# Working through a minibinder for a Strongyloidea BAG domain protein

Target, a BAG domain protein from Strongyloidea: MNFKDNDKILIMGKVSSSLKDDPGFSALVAYEKANLVGLQKQHEQIESDLSAMELNFLDVQKSLEMVKRMEKRLANFTETSMKHLEALDGLSIIGELTSEAQAVRNREKRKSLIDGINTLLNGNDKHVRRLEEYKKKLLGEIIE

Starting binder, 80 residues: QPLPPLSEEELKKMSEEELQKYPREFAKAQLLEFNFFQEDEDEDEDEDDDDEDEAAFAFFRKLADFIKHIQEIIEKAARQ

In silico complex, binder last:
């Protein structure tokens, strides 16, 4: 064995107190990739579909059918997002081998994901209000 | 059976009133051929029909894209 292998072993001892290989951090990254990327895409698709509905090219009755379907999508988005918040809050991210520095990083990563979901929830609340305004417009067209 | 898009030549022959109605009439014709928008509003609509909702929005997106395309043609023709 040469001396560089021994130096590498000592360095790996210090590196093993870092960072990317922590099970808690890896669980957060895996959660993000598995669940939250899709959530972001769903939010973007809802925005696009709502904008297309506001082109108002369907008759009133078919437009109200699309409103009913969108109301369901928005409620499901809220429910799914809230389940993700619960899951992130309950995720075990600090174990017996987690250093204090890594615990701080894991908590910061979880907070970042939670903040991202809350941003999407706030956007979804705006979609709900846009849809309600659109629905009132359609109902006013029927009354006329 | 997709309706073919009207050419720019055909659109130029239409009156202004027809041009403003065409996207809506095209959408109505396409929706009559695609049966996921039922006017009788079956009582089973609130069952687990997430696949039907996704199909409805997928079809709706294609129709919206076509309508936007037609509106661009109409606006282009009106500016000449």
């Amino acid at each position: 064995m040469n001396f560089k292998d021994n130096d590498k072993i000592l360095i790996m001892g210090k590196v093993s107190s870092s960072l990317k290989d922590d099970p808690g951090f890896s669980a957060l990254v895996a959660y993000e990739k598995a669940n939250l990327v899709g959530l972001q895409k769903q939010h973007e698709q809802i925005e696009s579909d709502l904008s297309a509905m506001e082109l108002n090219f369907l008759d009133v009755q078919k437009s109200l059918e699309m409103v009913k379907r969108m109301e369901k999508r928005l409620a499901n988005f809220t429910e799914t997002s809230m389940k993700h918040l619960e899951a992130l809050d309950g995720l075990s991210i600090i174990g017996e081998l987690t250093s204090e520095a890594q615990a701080v990083r894991n908590r910061e990563k979880r907070k970042s994901l939670i903040d991202g979901i809350n941003t999407l929830l706030n956007g979804n609340d705006k979609h709900v209000r846009r849809l309600e305004e659109y629905k009132k417009k359609l109902l006013g067209e029927i009354i006329e | 059976q997709p309706l073919p898009p009207l050419s720019e030549e055909e659109l130029k022959k239409m009156s202004e009133e027809e041009l403003q109605k065409y996207p809506r009439e095209f959408a109505k014709a396409q929706l009559l051929e695609f049966n996921f928008f039922q006017e009788d509003e079956d009582e089973d609509e609130d069952e687990d029909d997430d696949d039907e909702d996704e199909a409805a929005f997928a079809f709706f997106r294609k129709l919206a894209d076509f309508i936007k395309h037609i509106q661009e043609i109409i606006e282009k023709a009106a500016r000449q």

The site consisted of a target loop, Asn56 to Asp59, and the helices flanking it. The binder's second helix lay against the loop, while its third helix set binder Phe57 and Phe60 against a patch including target Met53, Met66 and Met70. Nearby, binder aspartates paired with target Arg69 and Lys72. Both chains have a Phe57 and an Asp49, so watch the labels.

All structures and binding effects here came from computation, and none was measured. Mutations are always in the binder, and each variant was compared with the baseline, the best design up to that point.

## 1. Arg24 to His, Lys28 to Asn

Binding was evaluated for Arg24 to His with Lys28 to Asn, and the prediction was that they helped. Arg24 had hydrogen-bonded to the backbone of target Asn56 and rested on target Phe57. His24 instead bonded to that phenylalanine's backbone and lay against target Leu58 and Asp59.

Lys28 had only grazed target Asp59, whereas Asn28 hydrogen-bonded to its backbone. Shorter polar side chains plausibly suited the exposed loop backbone, though neither mutation was tested alone. This became the baseline.

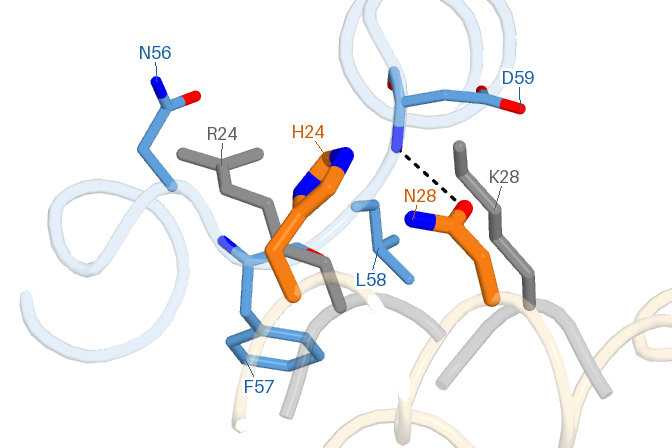
Arg24 to His and Lys28 to Asn beside target Asn56 to Asp59, with old side chains gray, new ones orange and target residues blue. Dashes in these pictures mark polar contacts in a single prediction; the discussion ignores those that don't recur across predictions.

## 2. Ala27 to Trp, Phe37 to Arg

Swapping in Ala27 to Trp and Phe37 to Arg left a much weaker predicted binder, with no reliable placement on the target. Ala27 had sat against target Phe57, while Phe37 had no consistent contact. Tryptophan may have been too bulky for the alanine's space, but the arginine could also have contributed.

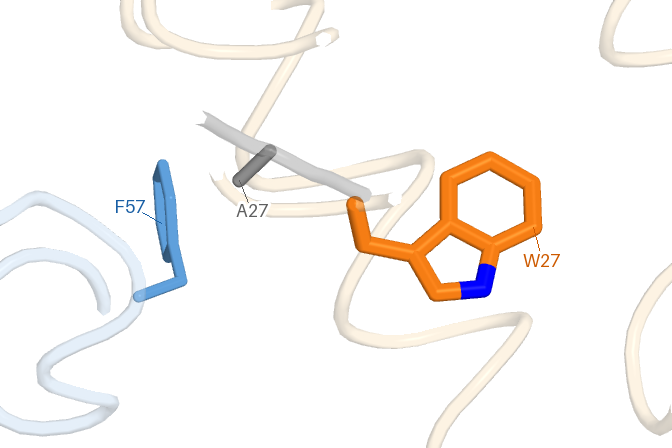
Ala27 to Trp beside target Phe57.

## 3. His24 to Phe, Phe37 to Trp, Ala56 to Ser, Phe57 to Gln

In predicted binding, His24 to Phe, Phe37 to Trp, Ala56 to Ser and Phe57 to Gln were a large step backward. The complex could not be modelled with confidence.

Binder Phe57 had nestled among target Asp49, Met66, Arg69, Met70 and Arg73, where a polar amide would probably replace a ring poorly. Phenylalanine at 24 also could not make histidine's side-chain hydrogen bond, and Ala56 had touched target Arg69, so there were several suspects.

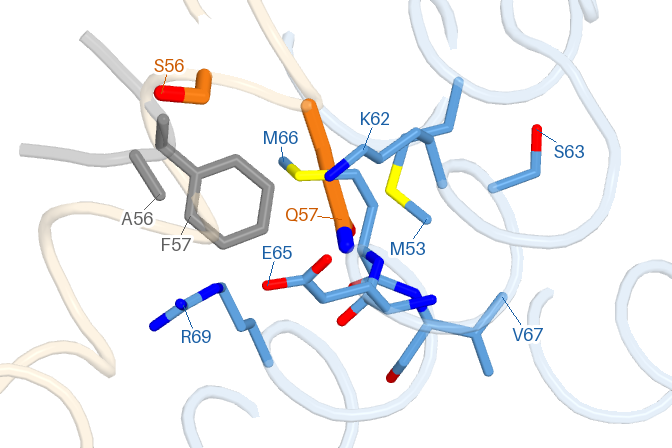
Phe57 to Gln and Ala56 to Ser, overlaid on the earlier design's pose, near target Met53, Met66 and Arg69.

## 4. Glu52 to Lys, Leu63 to Met

The sequence containing Glu52 to Lys and Leu63 to Met was predicted to bind more loosely, and its position on the target was uncertain. Glu52 had brushed target Arg69, and Leu63 had leaned on target Phe57. A positive charge near that arginine may have been unwelcome, although the methionine's effect could not be separated out.

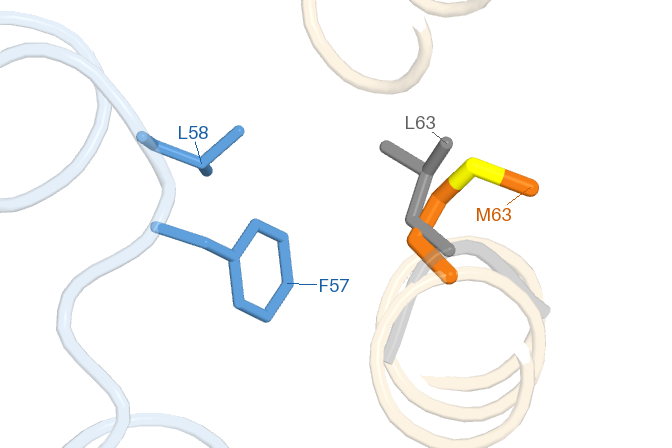
Leu63 to Met near target Phe57 and Leu58.

## 5. Leu31 to Met, Leu32 to Asp, Lys68 to Arg, His69 to Met

Consider Leu31 to Met, Leu32 to Asp, Lys68 to Arg and His69 to Met, which together greatly improved predicted binding. Leu32 had made no lasting contact, but Asp32 formed a salt bridge with target Lys62. Met31 kept leucine's contacts with target Leu58 and Lys62, Arg68 still touched target Leu55, and position 69 stayed off the interface.

The hydrogen bond to target Phe57's backbone passed from binder His24 to Asn28, with His24 now resting against that residue. The new charge pair was an appealing explanation, but it was not isolated. All four mutations were carried forward.

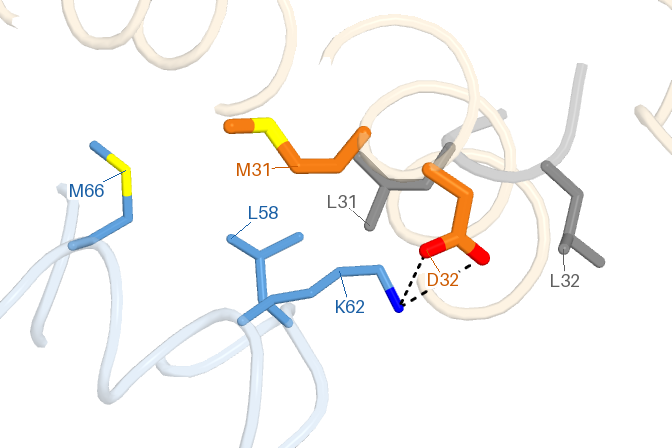
Leu31 to Met and Leu32 to Asp with target Leu58, Lys62 and Met66.

## 6. Ala64 to Met, Phe66 to His

Evaluation of Ala64 to Met with Phe66 to His predicted that they helped binding. Ala64 had touched only target Phe57, while the longer methionine also reached target Ala52, perhaps filling spare nonpolar space. Position 66 made no regular contact either way.

Binder Pro23 gained contact with target Phe57 as binder Phe60 and Leu63 lost theirs, and Arg68 left target Leu55. This variant became the baseline.

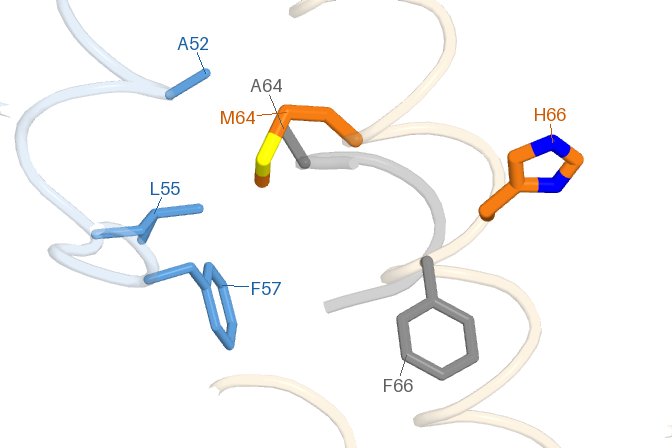
Ala64 to Met and Phe66 to His, shown with target Ala52, Leu55 and Phe57.

## 7. Leu3 to Val, Pro23 to Ile

Introducing Leu3 to Val and Pro23 to Ile gave a weaker predicted binder. Position 3 lay in a loop, out of contact with the target. Ile23 still touched target Phe57, but binder His24 and Ala27 no longer did, suggesting that the branched side chain disturbed its neighbours' fit.

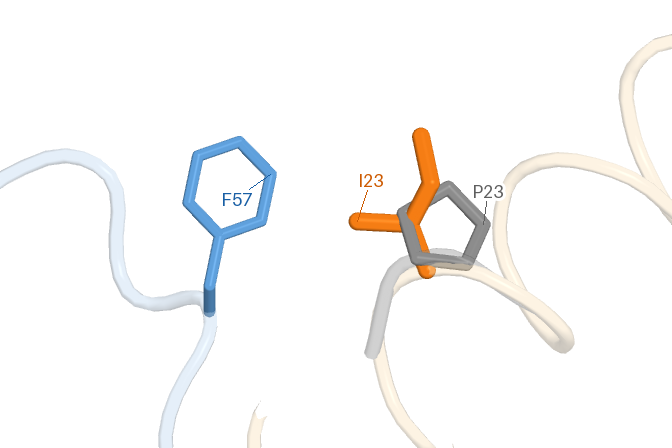
Pro23 to Ile against target Phe57.

## 8. Pro23 to Ile, Asp50 to Glu

For modelled binding, Pro23 to Ile with Asp50 to Glu was a step back from the baseline. Ile23 again kept proline's contact with target Phe57. Asp50 had been hydrogen-bonding to target Asn76, which the longer glutamate hardly reached. Either mutation could have been responsible.

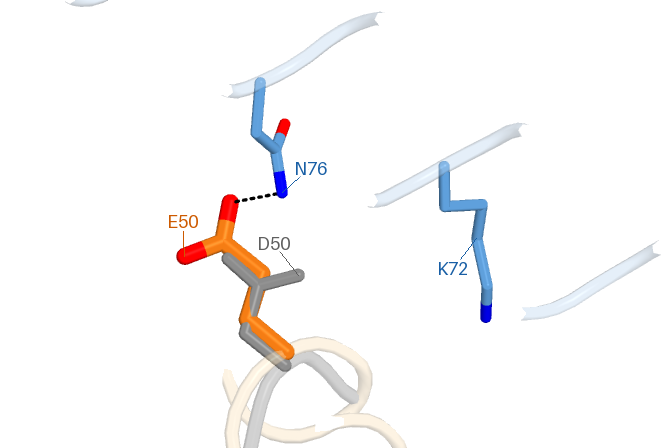
Asp50 to Glu near target Lys72 and Asn76.

## 9. Pro23 to Ile, Gln71 to Leu

The sequence carrying Pro23 to Ile and Gln71 to Leu bound more loosely in the prediction. Leu71 gave up glutamine's marginal contact with target Phe57. Ile23 stayed on that ring, but binder His24 and Ala27 came off it, and Asp50 lost its bond to target Asn76. Three setbacks sharing Ile23 pointed to that mutation as the likely common cause.

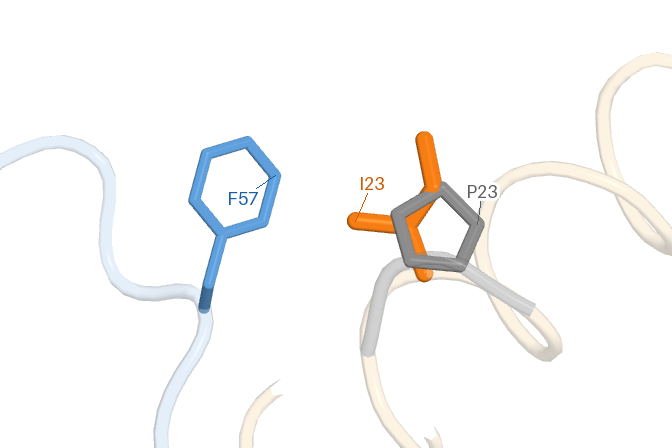
Pro23 to Ile beside target Phe57.

## 10. Met31 to Leu, Ala56 to Gly

Take Met31 to Leu with Ala56 to Gly, which sharply worsened predicted binding. Leu31 still met target Leu58 and Lys62, but Gly56 lost alanine's contact with target Arg69. Binder Ala27 left target Phe57 and Asp32 lost its packing against target Lys62, while binder Phe36 gained contacts with target Met66 and Arg69.

Glycine tends to destabilize helices and may have loosened this one, though the return to leucine could also have mattered.

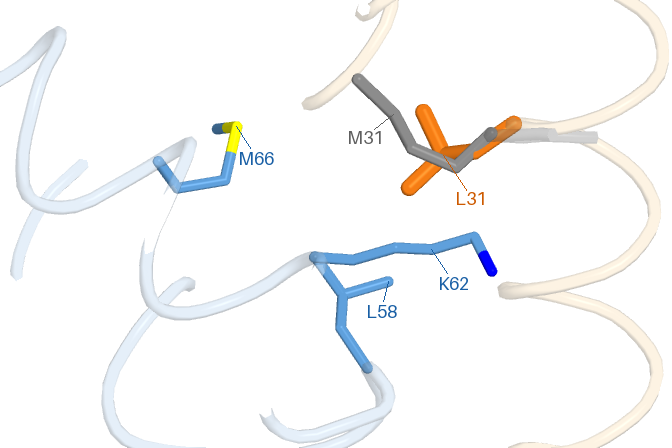
Met31 to Leu with target Leu58, Lys62 and Met66.

## 11. Asp49 to Glu, Asp50 to Glu, Ala56 to Val, His66 to Tyr

Binding was computed for Asp49 to Glu, Asp50 to Glu, Ala56 to Val and His66 to Tyr, which together neither helped nor hurt appreciably. Glu49 preserved the salt bridge to target Lys72, Val56 touched target Met66 as well as Arg69, and Tyr66 stayed off the interface.

Glu50 lost the bond to target Asn76, and binder Phe57 lost contact with target Met53. Either those contacts were dispensable or gains offset them. The baseline stayed unchanged.

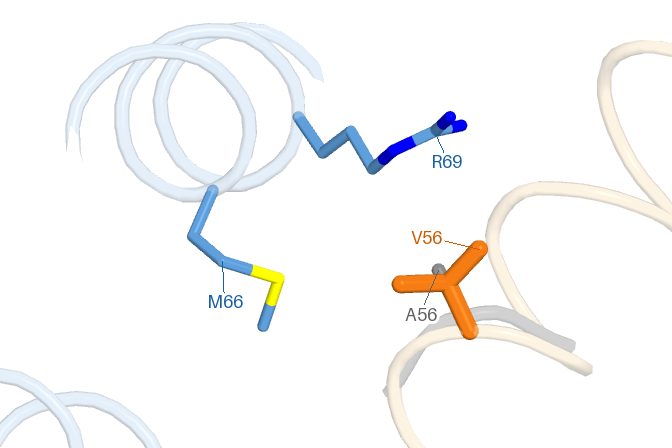
Ala56 to Val beside target Met66 and Arg69.

## 12. Asn28 to Lys, Glu54 to Asp

Swapping in Asn28 to Lys and Glu54 to Asp made the binder much weaker in the model. Asn28 had hydrogen-bonded to the backbone of target Phe57 and Asp59 and fitted against target Leu58 and Lys62. Lysine merely skimmed Asp59.

Binder Asp32 also ended up near the like-charged target Asp59, and binder Asp53 lost packing against target Arg69. Since position 54 never held a contact, losing the asparagine was the likelier cause.

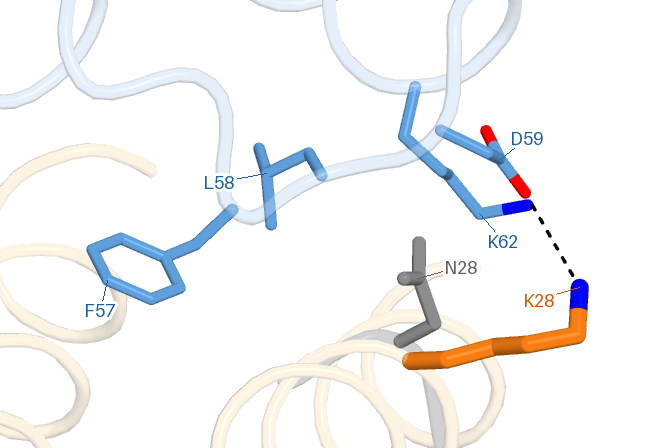
Asn28 to Lys beside target Phe57, Leu58, Asp59 and Lys62.

## 13. Pro23 to Ala, Asn28 to Leu, Asp50 to Asn, Phe57 to Leu

In terms of predicted binding, Pro23 to Ala, Asn28 to Leu, Asp50 to Asn and Phe57 to Leu fell far below the baseline. No dependable binding arrangement emerged. All four original residues had contacted the target. Leucine could supply neither Asn28's side-chain hydrogen bonds nor binder Phe57's broad, flat surface, but the blame could not be divided.

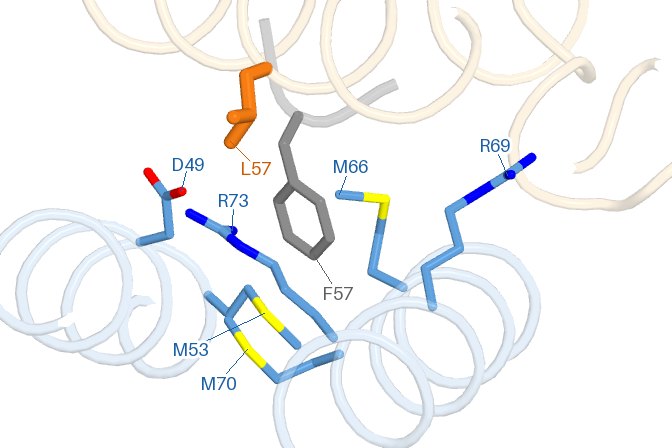
Phe57 to Leu, overlaid on the earlier design's pose, among target Asp49, Met53, Met66, Arg69, Met70 and Arg73.

## 14. Pro23 to Leu, Asn28 to Leu

The sequence containing Pro23 to Leu and Asn28 to Leu was expected to bind far more loosely, and could not be placed convincingly. Binder Phe57 was intact this time, so mutating the residues facing the target loop was enough. Leu28 probably left the loop's backbone without a partner, and Leu23 may have crowded target Phe57.

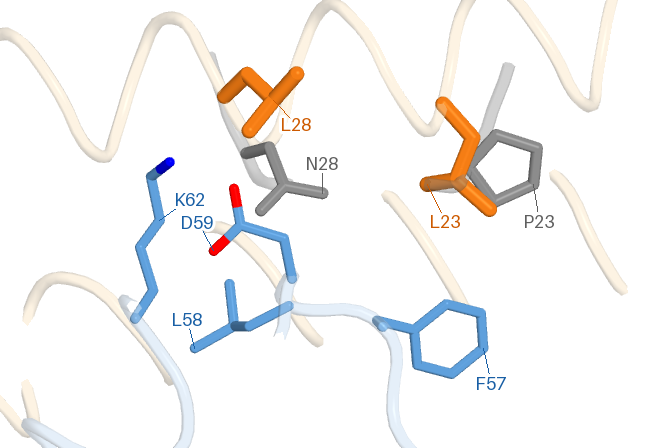
Asn28 to Leu and Pro23 to Leu, overlaid on the earlier design's pose, beside target Phe57, Leu58, Asp59 and Lys62.

## 15. Asp32 to Gln, Phe57 to Asn

Consider Asp32 to Gln with Phe57 to Asn, which greatly worsened predicted binding. Gln32 traded the salt bridge with target Lys62 for a hydrogen bond. Of the phenylalanine's many partners, Asn57 kept only target Arg73.

The binder shifted, bringing its Phe60 onto target Asp49 and Met70 and its Met31 onto target Met66. Its own Asp49 and Asp50 lost their links to target Lys72 and Asn76. This suggested that the ring had helped seat the whole helix, though the lost charge may have contributed.

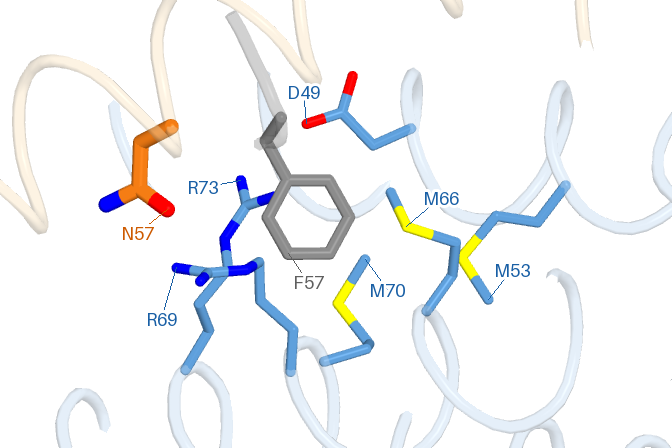
Phe57 to Asn among target Asp49, Met53, Met66, Arg69, Met70 and Arg73.

## 16. Ala27 to Gly, Phe57 to Trp, Phe60 to Tyr, Ile67 to Phe

Evaluation of Ala27 to Gly, Phe57 to Trp, Phe60 to Tyr and Ile67 to Phe predicted severe harm to binding, with no trustworthy model of the complex. Binder Phe60 had sat against target Ala52, Met53, Leu58 and Met66, an unpromising setting for tyrosine's hydroxyl. Tryptophan may have overfilled the neighbouring patch, while the mutations at 27 and 67 both altered residues touching target Phe57. Any of them could have mattered.

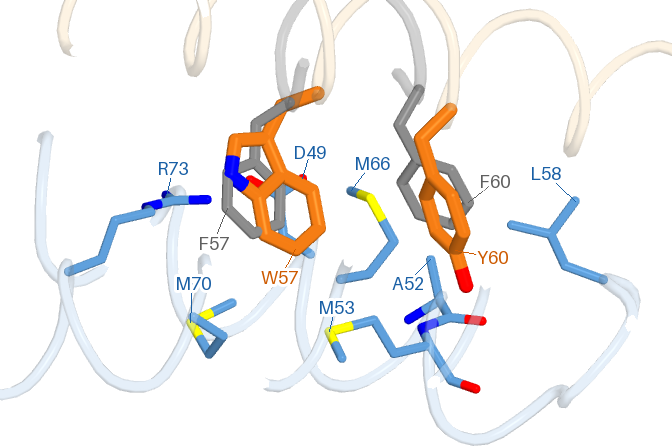
Phe57 to Trp and Phe60 to Tyr near target Ala52, Met53, Leu58, Met66 and Met70.

## The best design and what the target wants

Variant 6 was the best overall, with a confidently modelled interface and far better predicted binding than the start. It carried His24, Asn28, Met31, Asp32, Met64, His66, Arg68 and Met69.

Final sequence: QPLPPLSEEELKKMSEEELQKYPHEFANAQMDEFNFFQEDEDEDEDEDDDDEDEAAFAFFRKLMDHIRMIQEIIEKAARQ

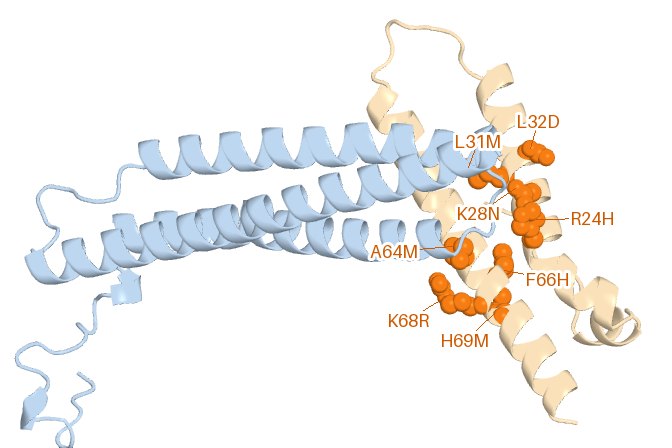
The final complex, with the target pale blue, the binder pale orange and side chains that differ from the start as orange spheres.

The predictions favored phenylalanines at binder positions 57 and 60, covering the target's methionine-rich patch. Around target Phe57 they favored a close fit from binder Pro23, His24, Ala27, Met64 and Ile67. The loop backbone was best served by a short hydrogen-bonding residue, Asn28, with Met31 alongside on target Leu58.

At the edges, they favored acidic side chains: binder Asp32 for target Lys62, Asp or Glu at 49 for target Lys72, and Asp53 for target Arg69 and Lys72. Positions 50, 56 and 66 tolerated some change.

The mutations to avoid, judging by the predictions, were replacements of binder Pro23, Asn28 or Phe57, tryptophan at 27, and glycine at 27 or 56. Every variant changed several residues, so these preferences remain inferences, best supported at positions 23, 28 and 57.